# Remodelling a helical minibinder against a Brettanomyces protein

An arginine stands out at this site on DEBR0S1_16380g1_1, a Brettanomyces protein of which the sequence below may be one domain. It projects from a strand beside two helices, offering both a charged tip and an aliphatic stem.

Target: MSGRQDLQTQYNTYQQQIQDLSEKLVQIDSDLHEHEVVVATLRNLPENRRCWRMVDSCLVEMSCKDAVAALSSAITGMKKSTKRMSDEVGKKREEFTQWKQKNNVRIVRAE

Starting binder, 83 residues: SEDKEEKEKRIKRILKILRKKIRALRKIIKELEEEIKKSDKSKEEKKKLEKIIEELEDLLIILILQVTDLISKLKAAEKDDNQ

Folding the sequences together gives this model.
Amino acid sequence: MSGRQDLQTQYNTYQQQIQDLSEKLVQIDSDLHEHEVVVATLRNLPENRRCWRMVDSCLVEMSCKDAVAALSSAITGMKKSTKRMSDEVGKKREEFTQWKQKNNVRIVRAE
Amino acid sequence: SEDKEEKEKRIKRILKILRKKIRALRKIIKELEEEIKKSDKSKEEKKKLEKIIEELEDLLIILILQVTDLISKLKAAEKDDNQ
């Protein structure tokens, strides 16, 4: 690659990395929302109502109370992942900004 | 490393399918709940709809817990890449 193509390659890499991280964050936020809606629904059900969980291709019976507990634990984990991923996106964007300034990069549209 | 990459691709594909099913299932449940609220439904009709909702909720819980398990598997695979 020529020297100019090396910078373009690095620019494209930063953009792709930020896009990939941002897409992961959007997916985690979507998963979090879906889990929260399901938990809200479950809390309106009797605690002793039968629920099921798939374990190694077998359905295992569990209580609604236990399902709420399992999903709540997952929600807590997803909230932590969302914060960590959001911080990671922010750091990558700052790295990109500093790289652009260090290399005096201006965006040029390819024709 | 290719074996691991293929497992991750399979998990991501399954997650996409499950997420789509969950959204569709939630929409159906919401529509049925709205149908129960209509005053023109008899006790027997409401009971039938409530039974259907119960069955769909059972499936919804199974699917959302599967998503949870697959997300955990994907996270474990990503940590191995960092080592």
């Amino acid at each position: 690659m020529s020297g100019r193509q090396d910078l373009q390659t690095q620019y494209n890499t930063y953009q792709q990395q930020i896009q990939d991280l941002s897409e992961k964050l959007v997916q985690i936020d979507s998963d979090l929302h879906e889990h929260e809606v399901v938990v809200a629904t479950l809390r309106n059900l009797p605690e002793n109502r039968r629920c099921w969980r798939m374990v190694d291709s077998c359905l295992v019976e569990m209580s609604c109370k236990d399902a709420v507990a399992a999903l709540s634990s997952a929600i807590t984990g997803m909230k932590k992942s969302t914060k960590r991923m959001s911080d990671e996106v922010g750091k990558k964007r700052e790295e990109f900004t500093q790289w652009k300034q260090k290399n005096n990069v201006r965006i040029v549209r390819a024709e | 490393s290719e074996d691991k990459e293929e497992k991750e691709k399979r998990i991501k594909r399954i997650l996409k399918i499950l997420r789509k099913k969950i959204r569709a299932l939630r929409k159906i449940i919401k529509e049925l709940e709205e149908e129960i609220k209509k005053s023109d439904k008899s006790k027997e009709e409401k009971k039938k709809l409530e039974k259907i909702i119960e069955e769909l909720e059972d499936l919804l819980i199974i699917l959302i817990l599967q998503v949870t398990d697959l997300i955990s598997k994907l996270k474990a695979a990503e940590k191995d890449d960092n080592q």

The structures and binding effects described here, however plausible, were computed rather than measured.

That arginine, target R53, initially paired with binder D69 and lay against binder L65. The binder's second helix supplied most of the interface, while R19 and R26 on its first helix reached target D31 and E34. All replacements were in the binder, each set made on the current lead, the best design up to that point.

## Trial 1: R19→Y + T68→F + K75→E

Against the starting design, this set likely lost heavily on predicted binding. Y19 could not keep the salt bridge to target D31, F68 traded a hydrogen bond with target H35 for nonpolar packing, and E75 let go of target S81. The bridge from binder R26 to target E34 also went, so the combined polar losses probably outweighed the new packing.

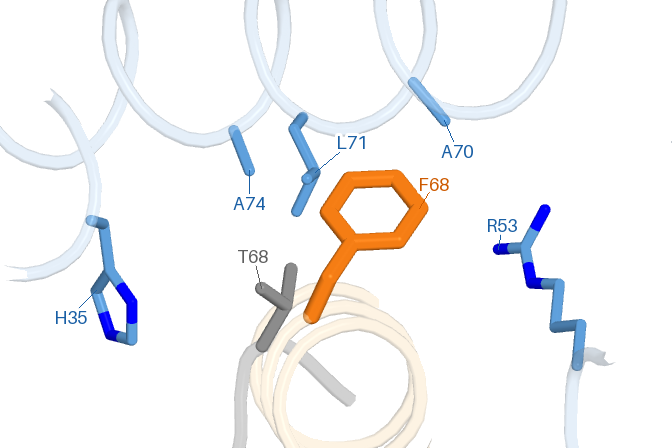
T68→F, old side chain gray and new orange, with target H35, R53, L71 and A74 in blue. Here and below, any dashes link polar atoms that lie close in one sampled model; the text follows the consensus of the predictions, so the two can differ.

## Trial 2: R19→F + I61→V + K75→M

According to the model, these replacements decreased binding. V61 kept the contacts with target L42 and C51, and M75 exchanged the hydrogen bond to target S81 for packing against I28 and M78. F19 gave up the salt bridge to target D31, a plausible but unisolated cause.

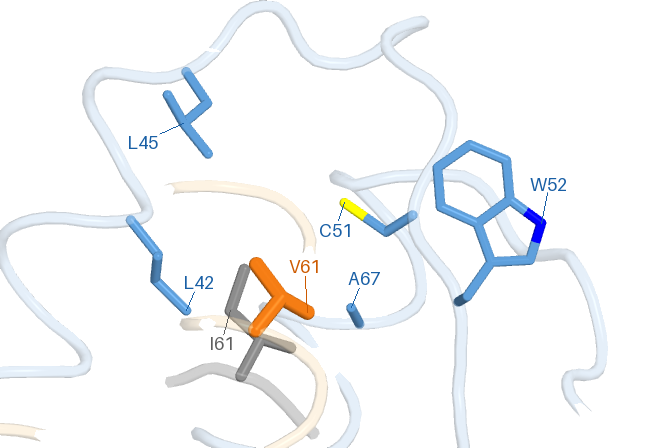
I61→V beside target L42, C51 and W52.

## Trial 3: R23→K + R26→E + E57→D

Honestly, this mutant looked like a large step backward in the prediction, and it could not be placed reliably. Binder R26 had paired with target E34, and binder E57 with target R49. Reversing the charge at 26 probably set acid against acid.

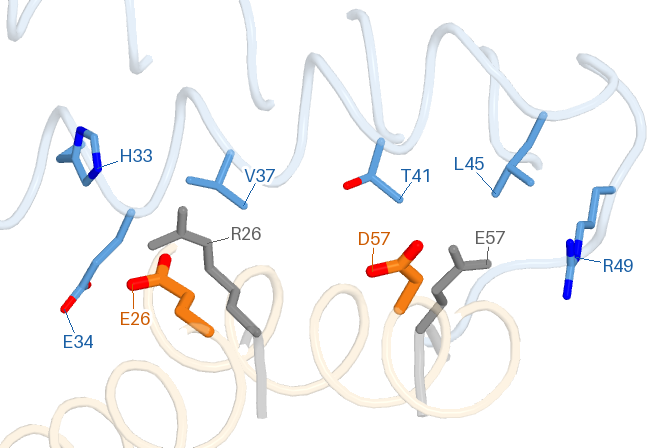
R26→E + E57→D with target E34, V37 and R49.

## Trial 4: E54→D + I62→L + I64→N

The predicted affinity with these replacements trailed far behind the current lead's, and no dependable binding mode emerged. Binder I64 had sat among target E34, H35, V38 and L71. Burying a polar amide there seemed likelier to be costly than the two conservative changes.

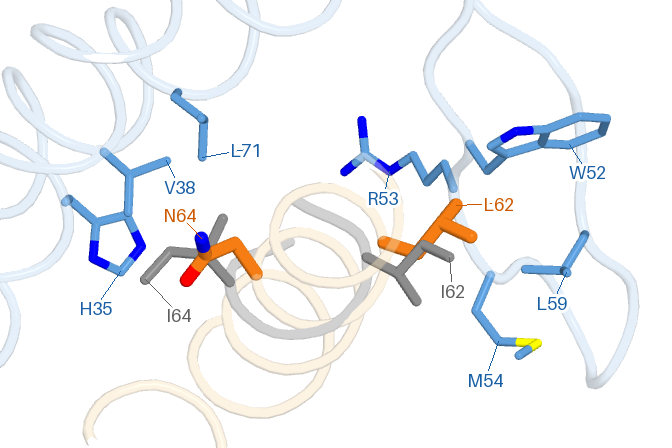
I62→L + I64→N laid onto the earlier design's pose, with target H35, V38, W52 and L71.

## Trial 5: E54→L + E57→S + L60→F

The binder bearing this set underperformed the current lead in the model. Target R49 lost both its hydrogen bond with binder position 54 and its salt bridge with position 57. F60 spread from target V38 onto V37, apparently too little compensation.

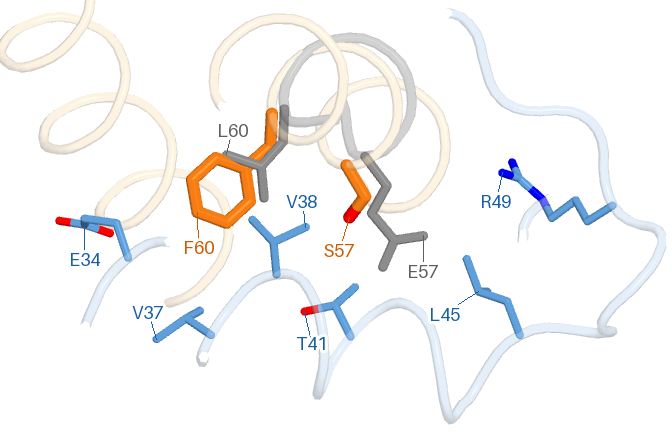
L60→F + E57→S with target V37, V38, T41 and R49.

## Trial 6: E54→D + I61→V + L65→F

This change was predicted to help binding, and all three replacements were carried forward. D54 kept the backbone hydrogen bond with target R49, and V61 still met target L42 and C51. Where L65 had touched target R53 and L71, F65 also reached M62, A67 and A70. The ring probably filled the space between the target's strands and helix better, although its effect was not tested alone.

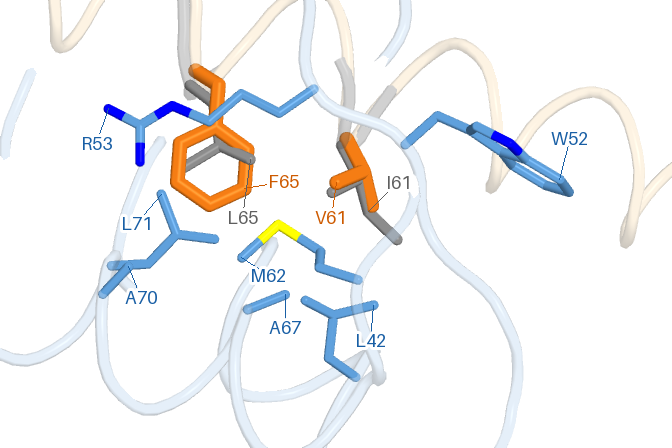
L65→F + I61→V among target L42, R53, M62, A67, A70 and L71.

## Trial 7: R19→L + I64→M + Q66→K

Against the new lead, this combination likely lost by a wide margin in modelled binding. M64 reached further, to target V39 and L42, and K66 settled against target M54. However, the salt bridges from binder positions 19 and 26 to target D31 and E34 both disappeared, as in trial 1, which may explain the loss.

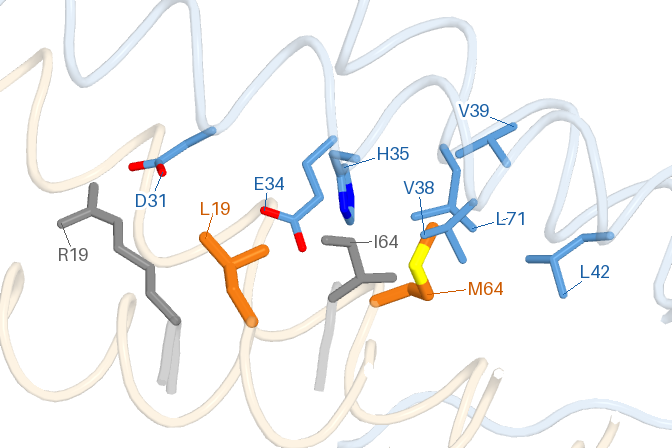
I64→M + R19→L with target D31, H35, V38 and L42.

## Trial 8: L60→F + I62→Y + T68→S

In the model, these replacements sharply decreased binding. F60 again added target V37, but Y62 shifted from target W52 toward M54, and S68 touched target H35 without threonine's hydrogen bond. Either loss could have mattered, as could the added bulk.

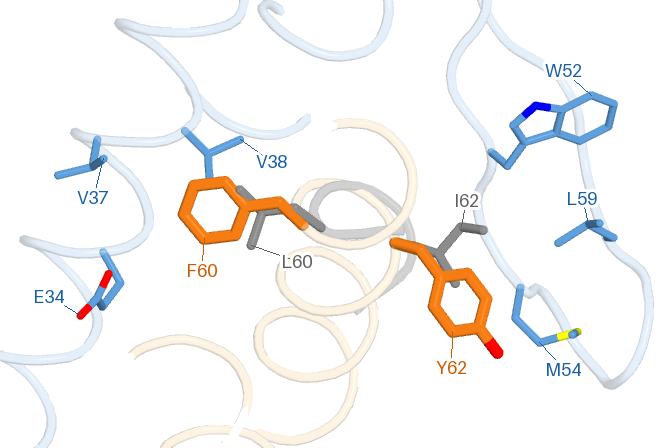
I62→Y + L60→F with target V37, V38, W52, M54 and L59.

## Trial 9: L60→V + V61→Y + F65→Q

This mutant looked like a major predicted setback, with no trustworthy placement. Tyrosine may have crowded the space V61 had occupied beside target L42 and C51, while glutamine offered a polar group to the largely hydrophobic pocket that had held F65.

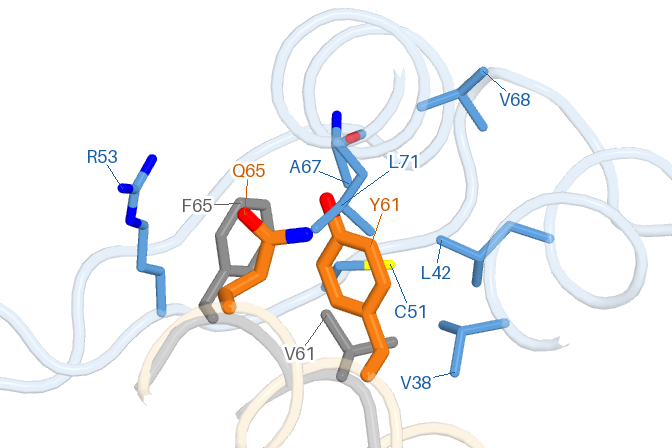
F65→Q + V61→Y laid onto the earlier design's pose, with target L42, C51, R53 and L71.

## Trial 10: E57→I + S72→F + K75→L

The computed affinity with this set exceeded the current lead's, and all three replacements were kept. E57, by then only grazing the target, became an isoleucine resting on target L45. F72 covered target A74, G77 and M78, where serine had made no lasting contact. L75 swapped the hydrogen bond to target S81 for packing against I28 and S81. Nonpolar contact thus grew at both ends of the interface, a plausible source of the gain.

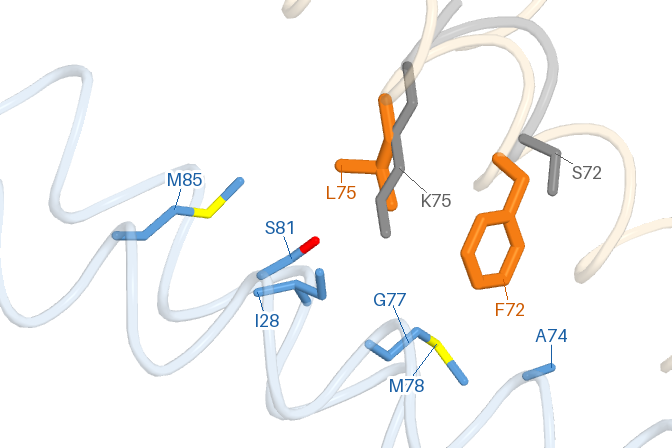
K75→L + S72→F with target I28, A74, G77, M78 and S81.

## Trial 11: I57→F + V61→W + F65→M

Set against the current lead, this variant likely lost badly on predicted binding. F57 and W61 both gained contacts, the tryptophan even hydrogen bonding to the backbone of target W52. M65, though, retained only target R53. W61 took over target A67 and L71, but that apparently could not substitute for a ring at 65.

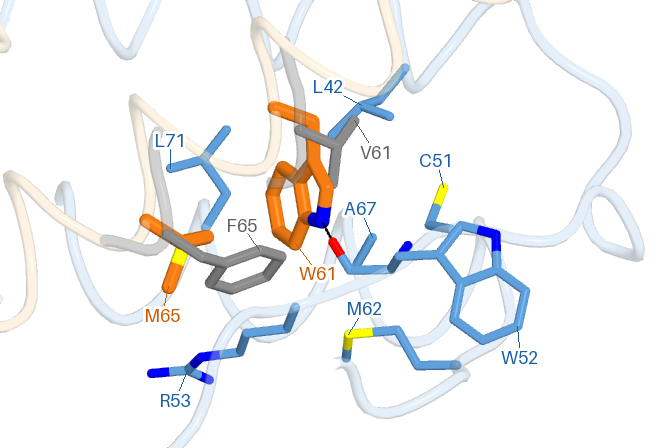
V61→W + F65→M with target L42, W52, R53, A67 and L71.

## Trial 12: D58→L + I64→V + D69→Y

The model had these replacements decreasing binding. Removing the aspartates cost their salt bridges to target R49 and R53; L58 found target C51 and W52, while Y69 found no stable partner. The shorter V64 no longer reached target E34 or L71. Both charge pairing and central packing may have contributed.

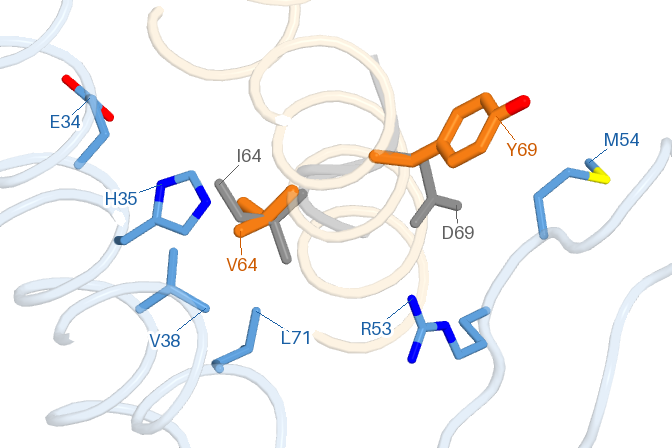
I64→V + D69→Y with target H35, V38, R53 and L71.

## Trial 13: I36→V + I52→K + F72→A

Frankly, this mutant looked like a wash in the prediction, and the current lead stayed. Binder positions 36 and 52 were off the interface before and after. A72 gave up the packing on target A74, G77 and M78 at no evident cost, suggesting that the gain in trial 10 owed more to I57, L75 or both.

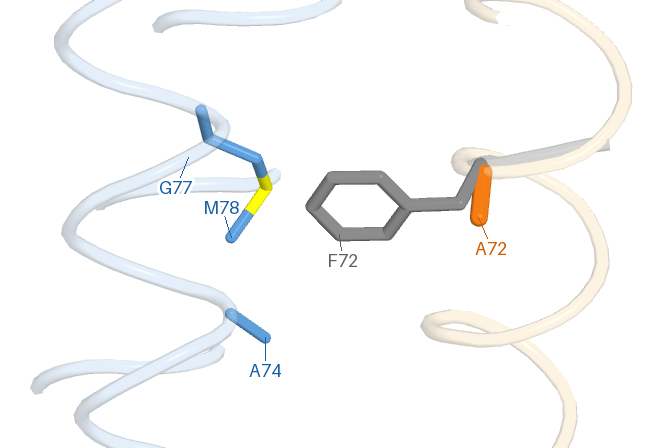
F72→A opposite target A74, G77 and M78.

## Trial 14: D54→W + V61→M + F65→G

Predicted affinity with this set fell far short of the current lead's. W54 kept the backbone hydrogen bond to target R49 but lost the salt bridge D54 had by then formed, and M61 moved from target C51 toward R53. G65 vacated the pocket and put a poor helix former in mid-helix, probably the heaviest cost.

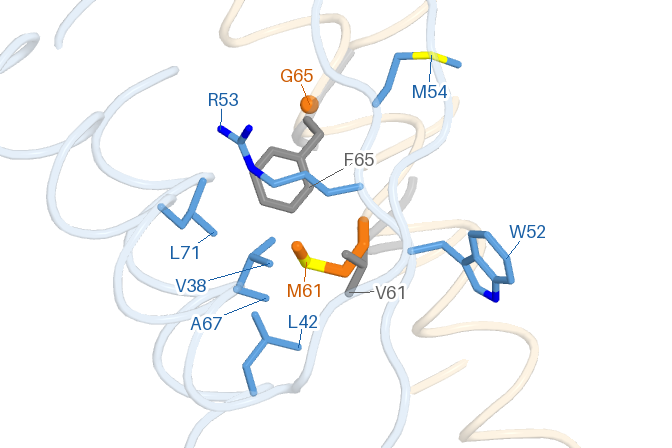
V61→M + F65→G with target L42, R53, M54, A67 and L71.

## Trial 15: I22→Y + L60→E + D69→T

The binder bearing these replacements was predicted to perform like the current lead and was not adopted. Y22 added target V38, which position 60 still touched as a glutamate. Binder R23 took over from R26 in pairing with target E34. T69 lost the salt bridge to target R53, so that pair was either dispensable or compensated.

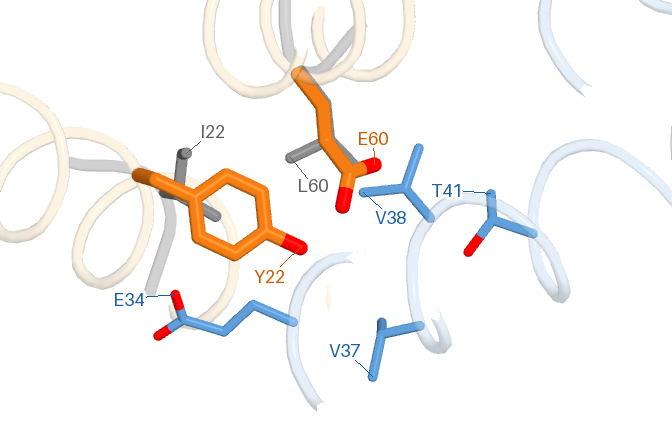
I22→Y + L60→E with target E34, V37 and V38.

## Trial 16: I22→F + R23→N + I62→V

This change was about neutral for modelled binding, leaving the current lead in place. F22 lay against target E34 and V38, and N23 hydrogen bonded to that same glutamate. V62 preserved isoleucine's contacts with target W52 and L59, so a smaller branched side chain seemed sufficient.

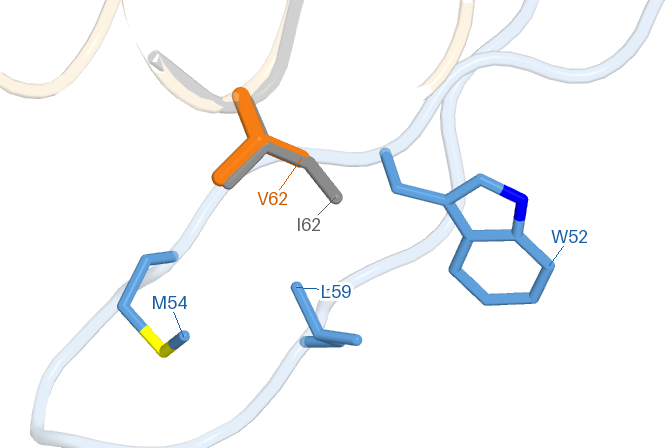
I62→V beside target W52, M54 and L59.

## Trial 17: I57→D + F65→E + D69→Q

Against the current lead, this set likely lost a great deal of predicted binding. D57 withdrew from close packing on target L45. E65 formed a salt bridge with target R53 as Q69 relinquished one, but it abandoned target M62, A67, A70 and L71. Pairing with the arginine apparently could not repay the lost hydrophobic burial.

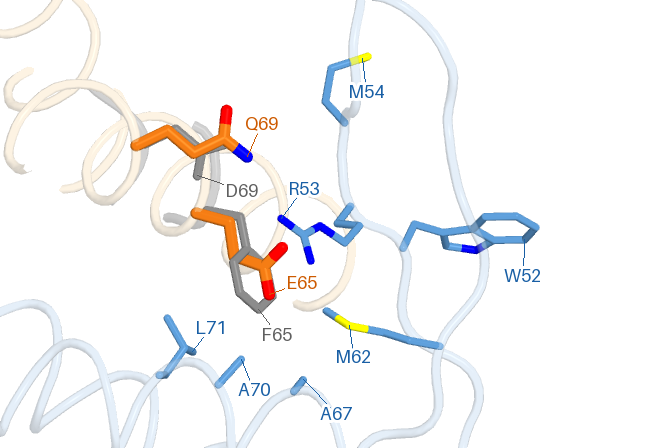
F65→E + D69→Q with target R53, M62, A67, A70 and L71.

## Trial 18: R26→M + I62→L + Q66→N

According to the model, these replacements left binding essentially unaffected, and none was kept. M26 still lay on target E34 and V37, while binder R23 again supplied the salt bridge. L62 held target W52 and exchanged L59 for R53. N66 lost target M54 with no obvious penalty.

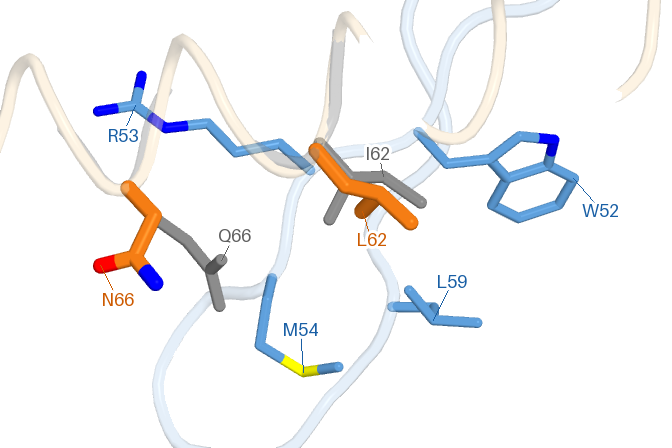
I62→L + Q66→N with target W52, R53, M54 and L59.

## Trial 19: I22→V + R26→L + F65→Y

This mutant looked like a predicted draw, so the current lead stood. V22 left the interface, L26 rested on target V37 and V38, and binder R23 paired with target E34. Y65 reproduced phenylalanine's packing and added a hydrogen bond to the backbone of target A67, perhaps just offsetting the cost of burying a hydroxyl.

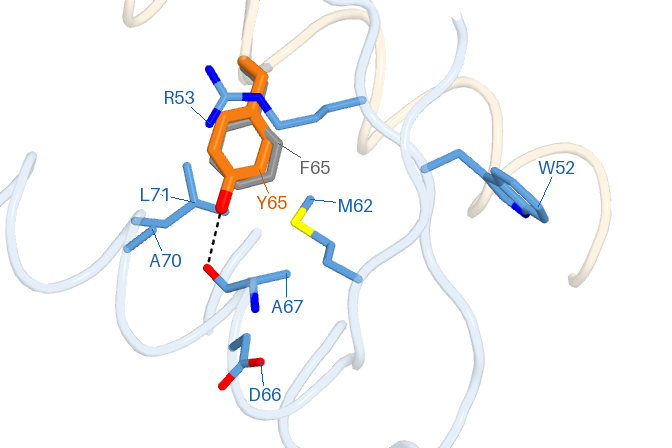
F65→Y among target R53, M62, A67, A70 and L71.

## The overall best design

The best design came from trial 10 and carried E54→D + E57→I + I61→V + L65→F + S72→F + K75→L. It was predicted to bind far better than the start, with a confidently modelled interface.

Final binder: SEDKEEKEKRIKRILKILRKKIRALRKIIKELEEEIKKSDKSKEEKKKLEKIIDELIDLLVILIFQVTDLIFKLLAAEKDDNQ

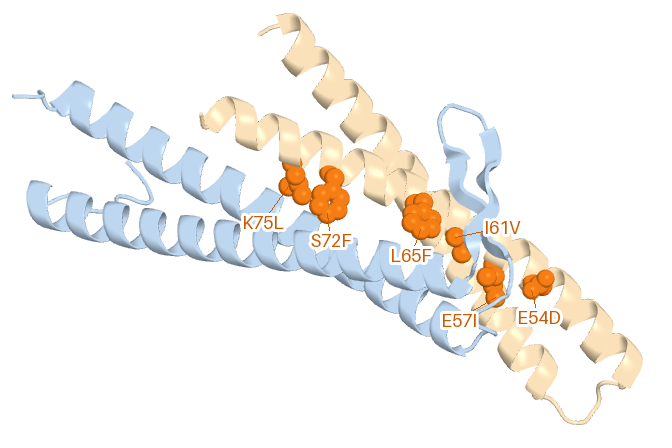
The final complex, target pale blue and binder pale orange, with side chains that differ from the start as orange spheres.

## What this target wants

The predictions favored a hydrophobic core on the binder's second helix: phenylalanine or tyrosine at 65 between target R53 and L71, a compact valine or isoleucine at 61, and isoleucine at 64. Every variant that removed the ring at 65, put a larger residue than isoleucine at 61, or replaced I64 fared worse, though always alongside other replacements. Aliphatic side chains suited 57, 62 and 75, whereas the ring at 72 appeared optional.

Around that core, the predictions favored keeping binder R19 against target D31, an arginine at binder 26 or 23 for target E34, binder T68 for target H35, and acids at binder 54 and 58 for target R49. Binder positions 22, 66 and 69 seemed more forgiving. Judging from the combinations tried, the things to avoid were an acid at 26, aromatics at 60 or 62, and above all a polar, flexible or missing side chain in place of the ring at 65.